The target was a beta/gamma crystallin domain-containing protein from Actinoallomurus, and the sequence used may represent a single domain of it.

Target sequence: MISVSRKPIKCAGIIAGAATLFMSLFSGPAFAINDVDCVSSDFLQIWYHDGEHSYESLCFANSGTIFPWGHNTIRWIDKVSTGNNDVIIHDDNRTDVYISRWNIVTYPNRPMATNHLTIQ

The site combined loops with a neighbouring patch of strands, and the binder was a nanobody (VHH) of 120 residues.

Starting nanobody: EVQVVESGGGLVQPGGSLRLSCAASGFNFGSSIALLGWYRQAPGNQHERVAIISSSGRTDYPDSVKGRFTISRDNAKNTGYLQMNSLKSEDTAVYYCAAFDNSSGFDIYWGQGTQVTVSS

The predicted pose of the binder on its target:
Amino acid sequence: MISVSRKPIKCAGIIAGAATLFMSLFSGPAFAINDVDCVSSDFLQIWYHDGEHSYESLCFANSGTIFPWGHNTIRWIDKVSTGNNDVIIHDDNRTDVYISRWNIVTYPNRPMATNHLTIQ
Amino acid sequence: EVQVVESGGGLVQPGGSLRLSCAASGFNFGSSIALLGWYRQAPGNQHERVAIISSSGRTDYPDSVKGRFTISRDNAKNTGYLQMNSLKSEDTAVYYCAAFDNSSGFDIYWGQGTQVTVSS
Repeated sequence: MISVSRKPIKCAGIIAGAATLFMSLFSGPAFAINDVDCVSSDFLQIWYHDGEHSYESLCFANSGTIFPWGHNTIRWIDKVSTGNNDVIIHDDNRTDVYISRWNIVTYPNRPMATNHLTIQ
Repeated sequence: EVQVVESGGGLVQPGGSLRLSCAASGFNFGSSIALLGWYRQAPGNQHERVAIISSSGRTDYPDSVKGRFTISRDNAKNTGYLQMNSLKSEDTAVYYCAAFDNSSGFDIYWGQGTQVTVSS
């Protein structure tokens, strides 16, 4: 059981192993997608759960793909508010779900199972 | 108990104007994470977003109404507005105000709707 913090575990936190990484990507002139505090409805905001817990929502800014809970962890998305972002939710069991900006969508009967999302 | 109530609908000739109001109680449109939207539904159709205003004041409109409709809000009166100009017969629908409280996972507050009919 992995108890994941509310912040994405996707930081390259481990001593890595291989090579990870990609200094030029981290220092480019544009910001990569990252989690941000949920303090503006302009941000992508997602609400989600696992089989045991409800969590506070997460917010994201900037384009890119993020694995908020790490590559091996699936969560079920209950609601998405895209704000000023065109978004892809990569549904693990179905084709990708595209949600254009300024949309709020709920999934009361069958939440999307996902481990990653993309702001385009 | 949040409530939003639309008003200002009616019968108008093509080319005319109407201003819709969305009065809120129990909800603060000036909140840093609030969204206010106007949606419409004609019989047999899905809901269509026609305007949204974010907590930072960003607005967005679909092409079908861009340049003709303007969303705004007056925080002192806790009221949102939709100014509709150059109305066309295809604008005929029930118009709904929606207030989105992104501080919680599931709170979307819809009004009961106000009818707009554009007909000679």

Residues are numbered sequentially along each chain, not by an antibody scheme. The target's loops contributed Cys38 through Asp42, Tyr55, Asn84 and Arg101 through Asn103, while its strands contributed Gln45, Trp47, Asp78, Lys79, Ser81 and Ile104. At the start, the nanobody's CDR1 lay along target Val39 to Ser41, CDR2 and framework Arg49 gathered around target Trp102, and CDR3 reached the strands.

All structures and binding outcomes here were computed, not measured. Each round was compared with the reference, the best design up to that point.

Round 1 combined the nanobody replacements A34R in CDR1 and F100L in CDR3, and computed binding went down sharply. Ala34 had hydrogen-bonded through its backbone to target Ser41, and Phe100 had rested against target Ile104. The variant could not be placed reliably, so its contacts were unknown, and neither replacement could be blamed individually.

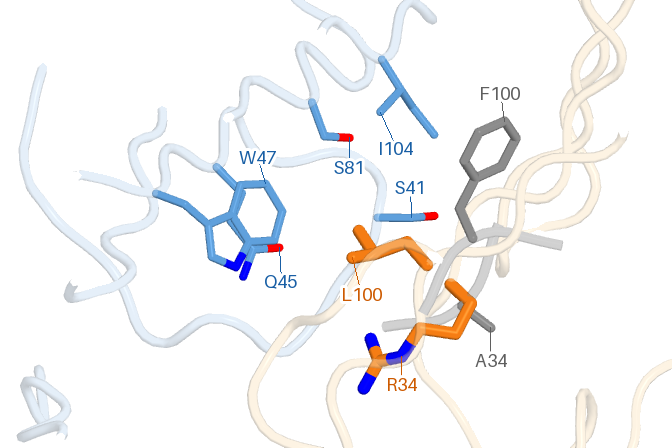
F100L and A34R near target Ser41, Gln45, Trp47, Ser81 and Ile104, with old side chains gray, new ones orange and target residues blue. Throughout, dashed lines are the polar contacts of just the one model drawn; only those that persist from model to model count as bonds in the text.

In round 2, S54K in CDR2 made predicted binding much weaker. Ser54 had hydrogen-bonded to target Asp42 while lying against target Trp102. No dependable pose emerged for lysine. Although its charge might seem suited to aspartate, its long side chain probably did not fit the space serine had occupied.

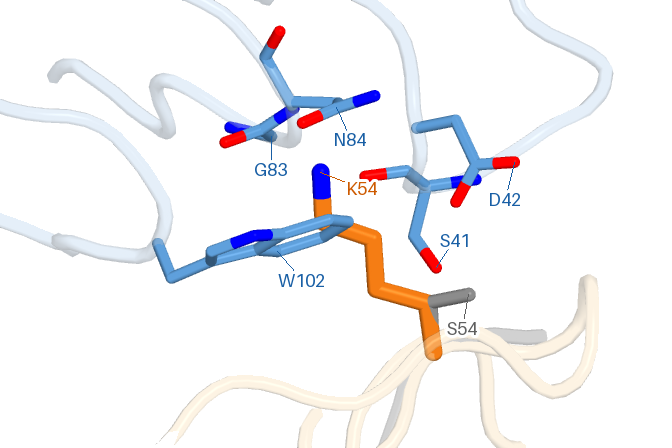
S54K laid onto the reference pose, near target Ser41, Asp42, Asn84 and Trp102.

D101L in CDR3, tried in round 3, was predicted to destabilize the complex severely. Asp101 had only grazed target Lys79, and the variant's position was uncertain, so the contacts did not explain the loss. The aspartate may have supported the loop's shape or offered a favorable charge near the lysine.

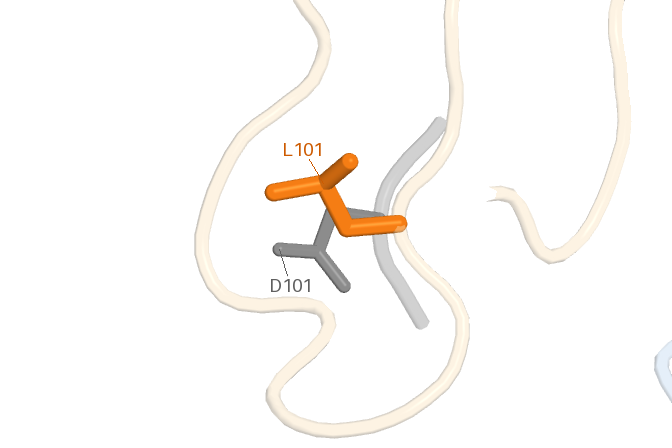
D101L laid onto the reference pose, with no target residue close enough to draw.

Round 4 introduced I52F in CDR2, which was expected to reduce affinity greatly. Ile52 had sat against target Trp102, whereas the variant had no trustworthy placement. Aromatic rings can stack well with tryptophan, but here the larger, rigid side chain may have crowded it.

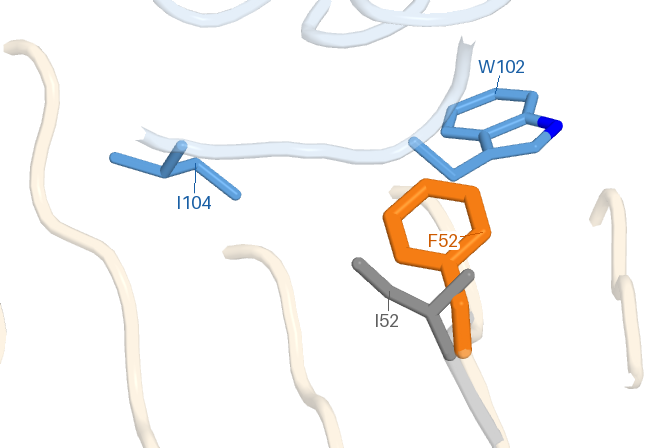
I52F overlaid on the reference pose, beside target Trp102 and Ile104.

With S55A and D60F, both in CDR2, round 5 gave far weaker predicted binding. Ser55 had been hydrogen-bonded to target Ser41 through both side chain and backbone, and Asp60 had touched target Trp102. The modelled complex was too uncertain to interpret. Losing the hydroxyl, adding a bulky ring, or both could have been responsible.

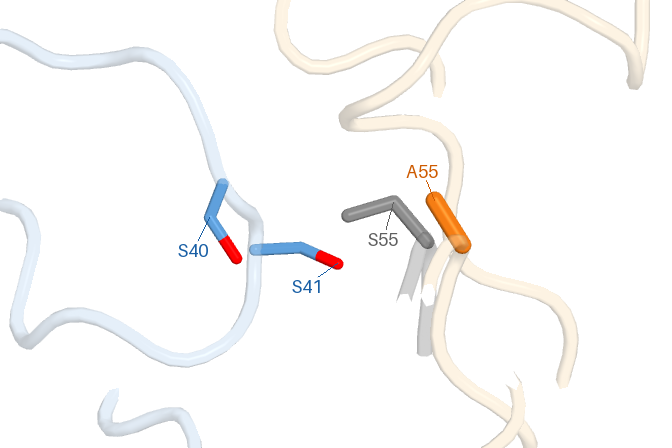
S55A laid onto the reference pose, next to target Ser40 and Ser41.

Round 6 paired L35R in CDR1 with S104W in CDR3, and computed binding fell steeply. Leu35 had nestled among target Ser41, Trp102 and Ile104, while the backbone of nanobody Ser104 had hydrogen-bonded to target Trp47. No reliable pose resulted. Burying a charge in largely nonpolar surroundings seemed a plausible cost, though the new tryptophan could also have interfered.

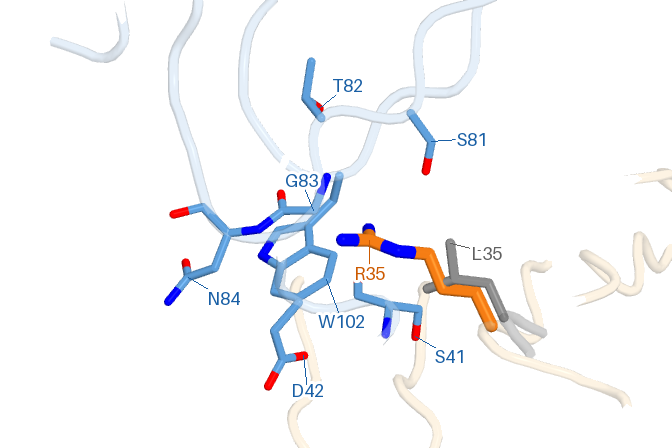
L35R overlaid on the reference pose, with target Ser41, Asp42, Ser81 and Trp102 among the residues drawn.

I33S in CDR1 left predicted binding essentially unchanged in round 7. Ile33 had lain against target Val39 and Ser40, whereas serine only brushed Ser40 and Ser41. Nanobody Asn102 also traded its hydrogen bond to target Ser81 for closer engagement with target Gln45. Either isoleucine's bulk mattered little or the rearrangement compensated. The starting design remained the reference.

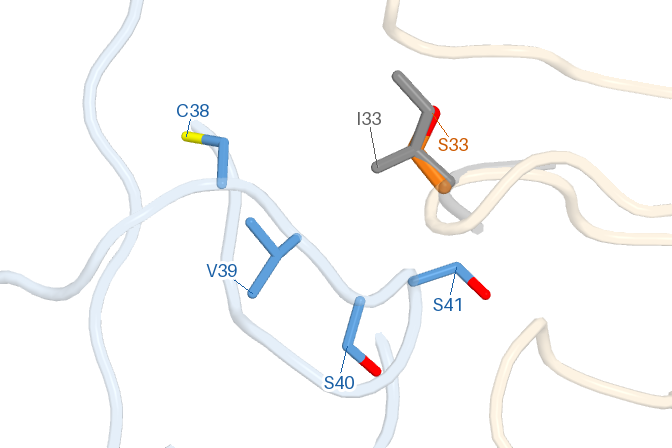
I33S beside target Cys38, Val39, Ser40 and Ser41.

Round 8 tested N102L in CDR3, and computed binding went up. Asn102 had touched target Trp47 and hydrogen-bonded to target Ser81. Leucine gave up that bond, kept the Trp47 contact and a backbone hydrogen bond to target Gln45, and reached target Ser41. Nanobody Phe106 also gained contact with target Ile104 and Thr106. Nonpolar packing apparently served this spot better than the amide had, and the variant became the reference.

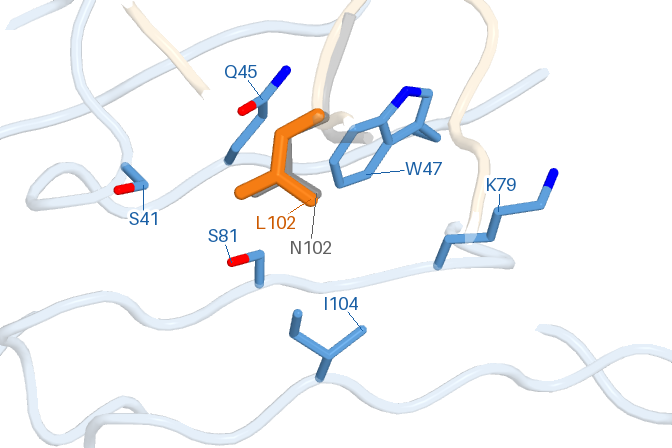
N102L among target Ser41, Gln45, Trp47, Lys79, Ser81 and Ile104.

In round 9, D60E in CDR2 was predicted to destabilize the complex strongly. Glutamate lay against target Trp102 as aspartate had, so the contacts offered no explanation. Since the charge was conserved, the extra length was the likelier problem.

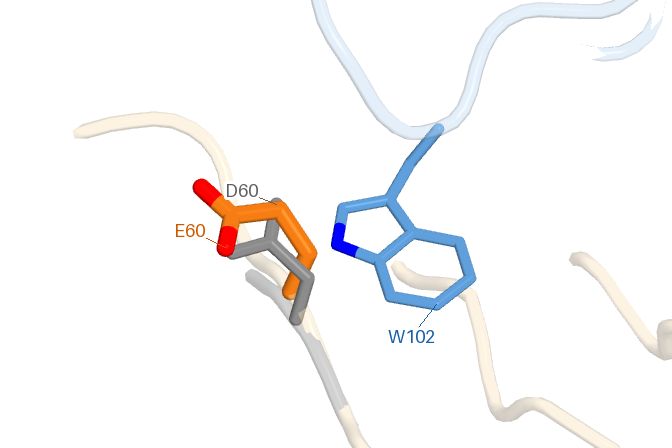
D60E next to target Trp102.

L35N in CDR1 and R58F in CDR2 came together in round 10 and were expected to reduce affinity substantially. In the reference, Leu35 touched target Ser41 and Trp102, and Arg58 touched target Asn84 and Trp102. The variant lacked a credible pose. Both replacements altered the tryptophan's surroundings, one adding polarity and the other a stiff ring, but their effects could not be separated.

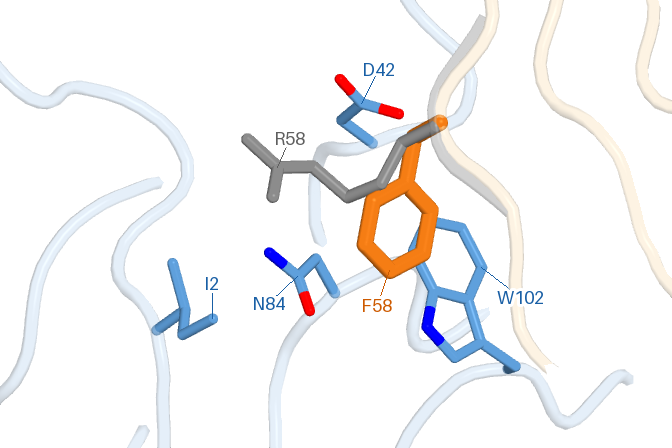
R58F laid onto the reference pose, near target Asp42, Asn84 and Trp102.

Round 11 made two CDR3 replacements, G105I and I108D, and predicted binding was stronger. Neither old residue had held a steady contact with the target. Ile105 now packed against target Trp47, Tyr55 and Lys79, with a backbone hydrogen bond to that lysine, and Asp108 formed a salt bridge with it. Nanobody Phe106 shifted from target Trp47, Lys79 and Ile104 to Tyr55. Covering aromatic surface and pairing opposite charges could each have helped, so the credit went to the pair. Both were carried forward with N102L.

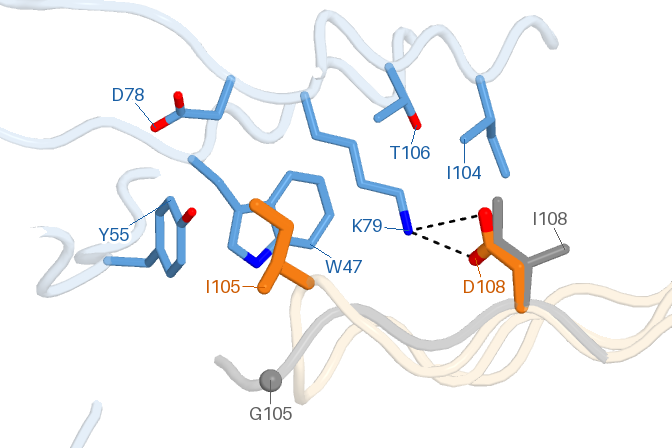
G105I and I108D, with the old binder laid onto the new pose, near target Trp47, Tyr55, Asp78 and Lys79.

S54L in CDR2 sent computed binding far down in round 12. Leucine still touched target Trp102 but could not keep serine's hydrogen bond to target Asp42. Nanobody Ala34, Leu35 and Arg49 also lost their respective links to target Ser41, Trp102 and Asn103. A new salt bridge from nanobody Arg58 to Asp42 and a hydrogen bond from nanobody Ser32 to the backbone of target Val39 evidently did not compensate.

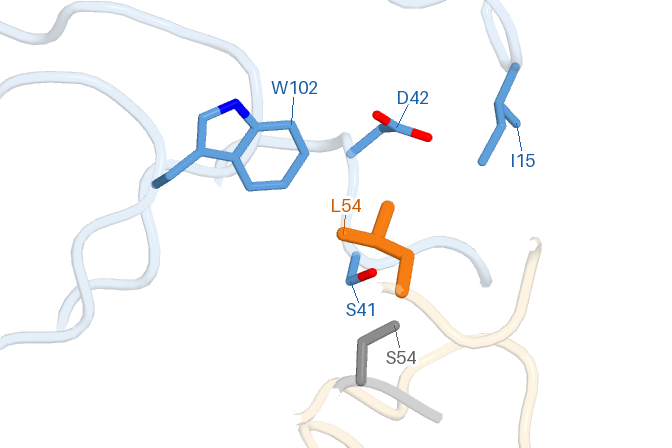
S54L with target Ser41, Asp42 and Trp102.

Round 13 brought I33P in CDR1, which was predicted to stabilize the complex. Ile33 had by then touched only target Val39. Proline met both Val39 and Ser40, and nanobody Ser55 gained a hydrogen bond to the latter. Because serine at position 33 had made no real difference, the benefit probably came from proline's ring fitting this stretch or restraining CDR1, rather than from smaller size alone. I33P joined the reference.

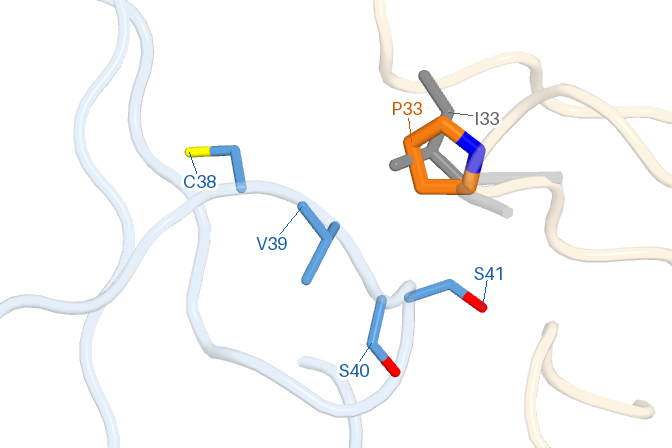
I33P alongside target Cys38, Val39, Ser40 and Ser41.

For round 14, I52L and D60F were combined in CDR2, and predicted binding was much weaker. Both new side chains touched target Trp102, like their predecessors, but framework Arg49 lost its packing against that ring and its hydrogen bond to target Asn103. The altered shapes may have displaced the arginine, although neither replacement was tested alone.

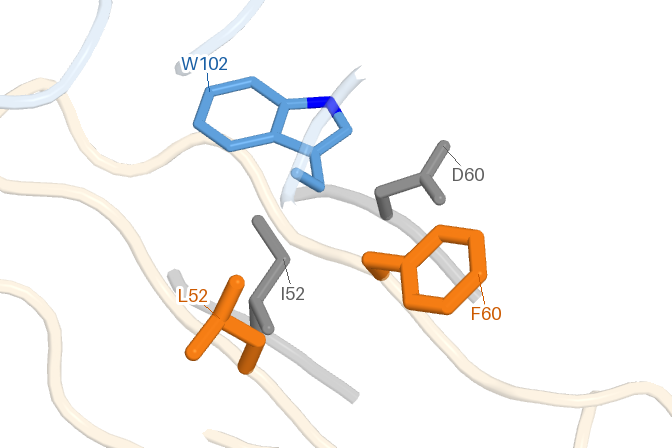
D60F and I52L around target Trp102.

I105W in CDR3, the replacement in round 15, was expected to reduce affinity. Tryptophan preserved isoleucine's contacts with target Trp47, Tyr55 and Lys79, including the backbone hydrogen bond, and extended to target Asp78 and Thr106. The broader footprint did not account for the decline. Perhaps the large ring fitted with strain or shielded the target's aspartate from water.

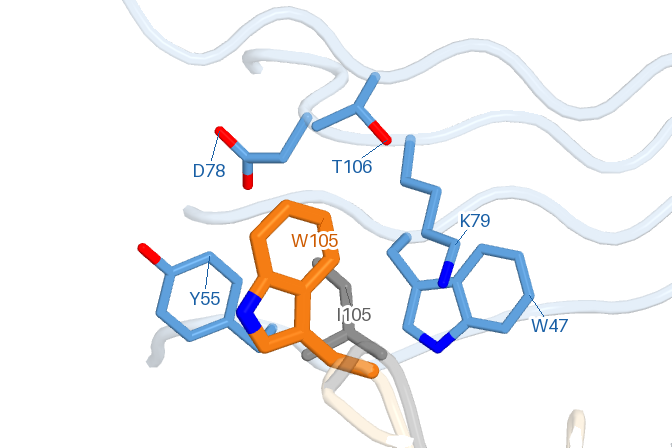
I105W among target Trp47, Tyr55, Asp78, Lys79 and Thr106.

Round 16 tried A34R alone, and computed binding went down. The backbone hydrogen bond to target Ser41 survived, but nanobody Pro33 lost contact with target Val39, whose backbone gained a hydrogen bond from nanobody Ser32. Arginine seemed to have shifted CDR1. The loss was milder than in round 1, suggesting that F100L had contributed there, though the references differed.

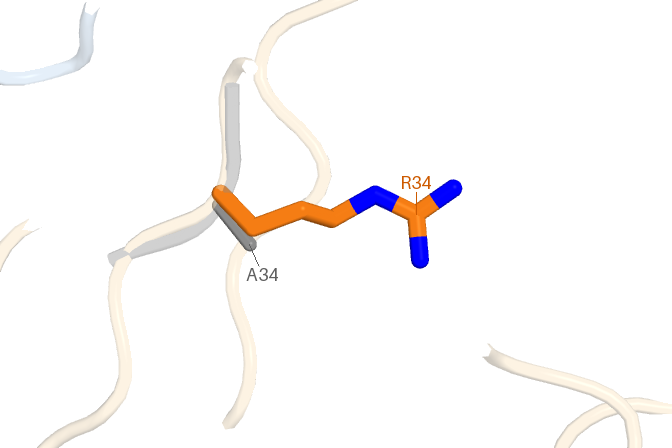
A34R, with no target residue near enough to be shown.

In round 17, S56F in CDR2 and I105L in CDR3 were together predicted to destabilize the complex greatly. Phe56 lay against target Ser40 and Asp42, but serine's hydrogen bond to Asp42 was gone. Leu105 retained contact with target Trp47 and Tyr55 and the backbone bond to target Lys79, while losing its packing against that lysine. Leaving a carboxylate beside a nonpolar ring may have been costly, but either replacement could have contributed.

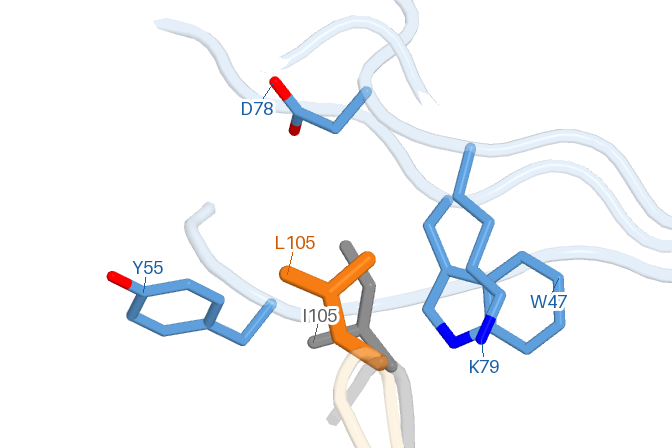
I105L near target Trp47, Tyr55, Asp78 and Lys79.

Round 18 tested S54T in CDR2, and predicted binding was far weaker. Threonine stayed against target Trp102 but, despite its hydroxyl, did not hydrogen-bond to target Asp42. Nanobody Ala34, Arg49 and Ser55 also lost hydrogen bonds to target Ser41, Asn103 and Ser40, respectively. Together with the lysine and leucine variants, this suggested a position too tight for even an added methyl group.

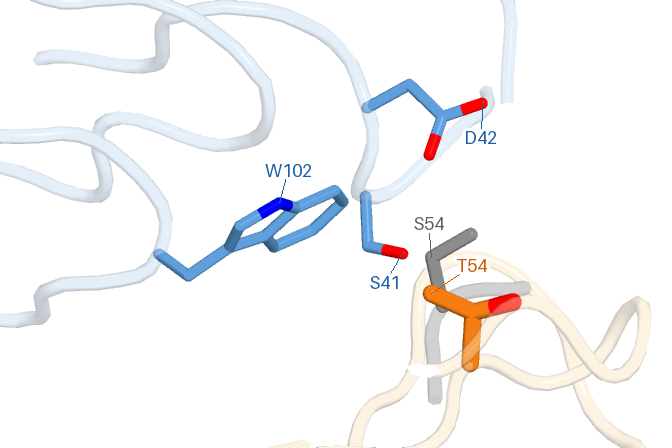
S54T beside target Ser41, Asp42 and Trp102.

With D60G in round 19, computed binding held about level, and the reference was kept. Glycine scarcely reached target Trp102, against which aspartate had rested, and nanobody Ser55 lost its hydrogen bond to target Ser40. The side chain at position 60 thus appeared dispensable, whereas every variant that enlarged it, alone or in a pair, had fared badly.

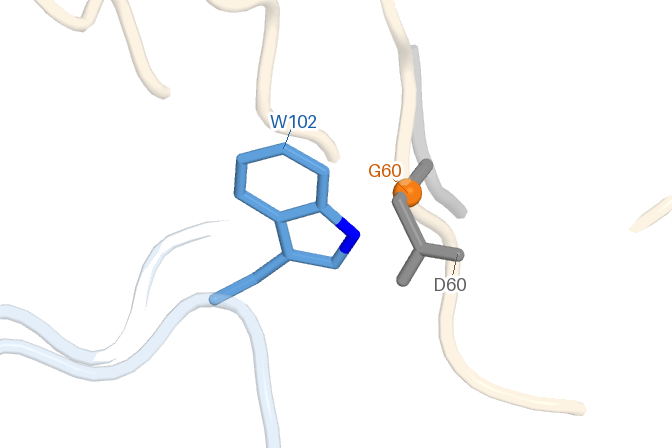
D60G near target Trp102.

The best design overall was the one from round 13, carrying I33P, N102L, G105I and I108D. Its predicted binding was far stronger than that of the starting nanobody, and its interface was modelled with moderate confidence.

Final nanobody: EVQVVESGGGLVQPGGSLRLSCAASGFNFGSSPALLGWYRQAPGNQHERVAIISSSGRTDYPDSVKGRFTISRDNAKNTGYLQMNSLKSEDTAVYYCAAFDLSSIFDDYWGQGTQVTVSS

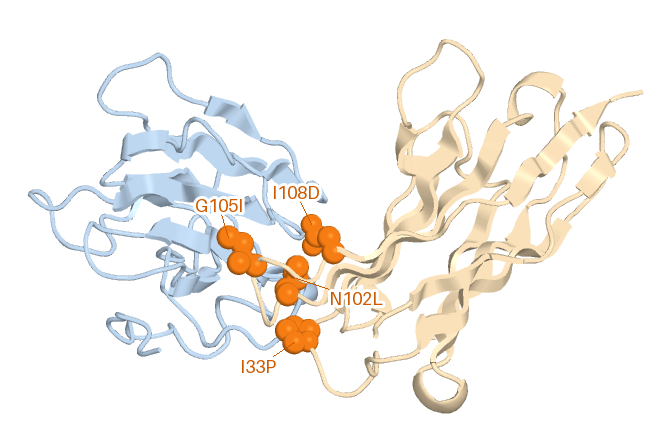
The whole final complex, with the target pale blue, the binder pale orange and the side chains that differ from the start as orange spheres.

At the target's loops, the predictions favored a close fit with small side chains. Nanobody Ser54 and Ser56 supplied hydrogen bonds to target Asp42, Ser55 and the Ala34 backbone held target Ser41, and Pro33 covered target Val39 and Ser40. Target Trp102 was enclosed by the nanobody's aliphatic Leu35 and Ile52 and its long Arg49 and Arg58. Around the strands, the predictions favored medium-sized aliphatic residues in CDR3, with Leu102 and Ile105 against target Trp47, alongside Phe100 on target Ile104 and an acidic Asp108 facing target Lys79.

The predictions argued against enlarging nanobody positions 34, 52, 54 or 60, exchanging Asp101 for leucine, or placing tryptophan at 105. Polar residues at 35 and loss of the hydroxyls at 55 or 56 also looked unfavorable, though that evidence came only from paired replacements. In these models, the target rewarded side chains that matched the available space and preserved its hydrogen bonds, and extra contact alone was no assurance of stronger predicted binding.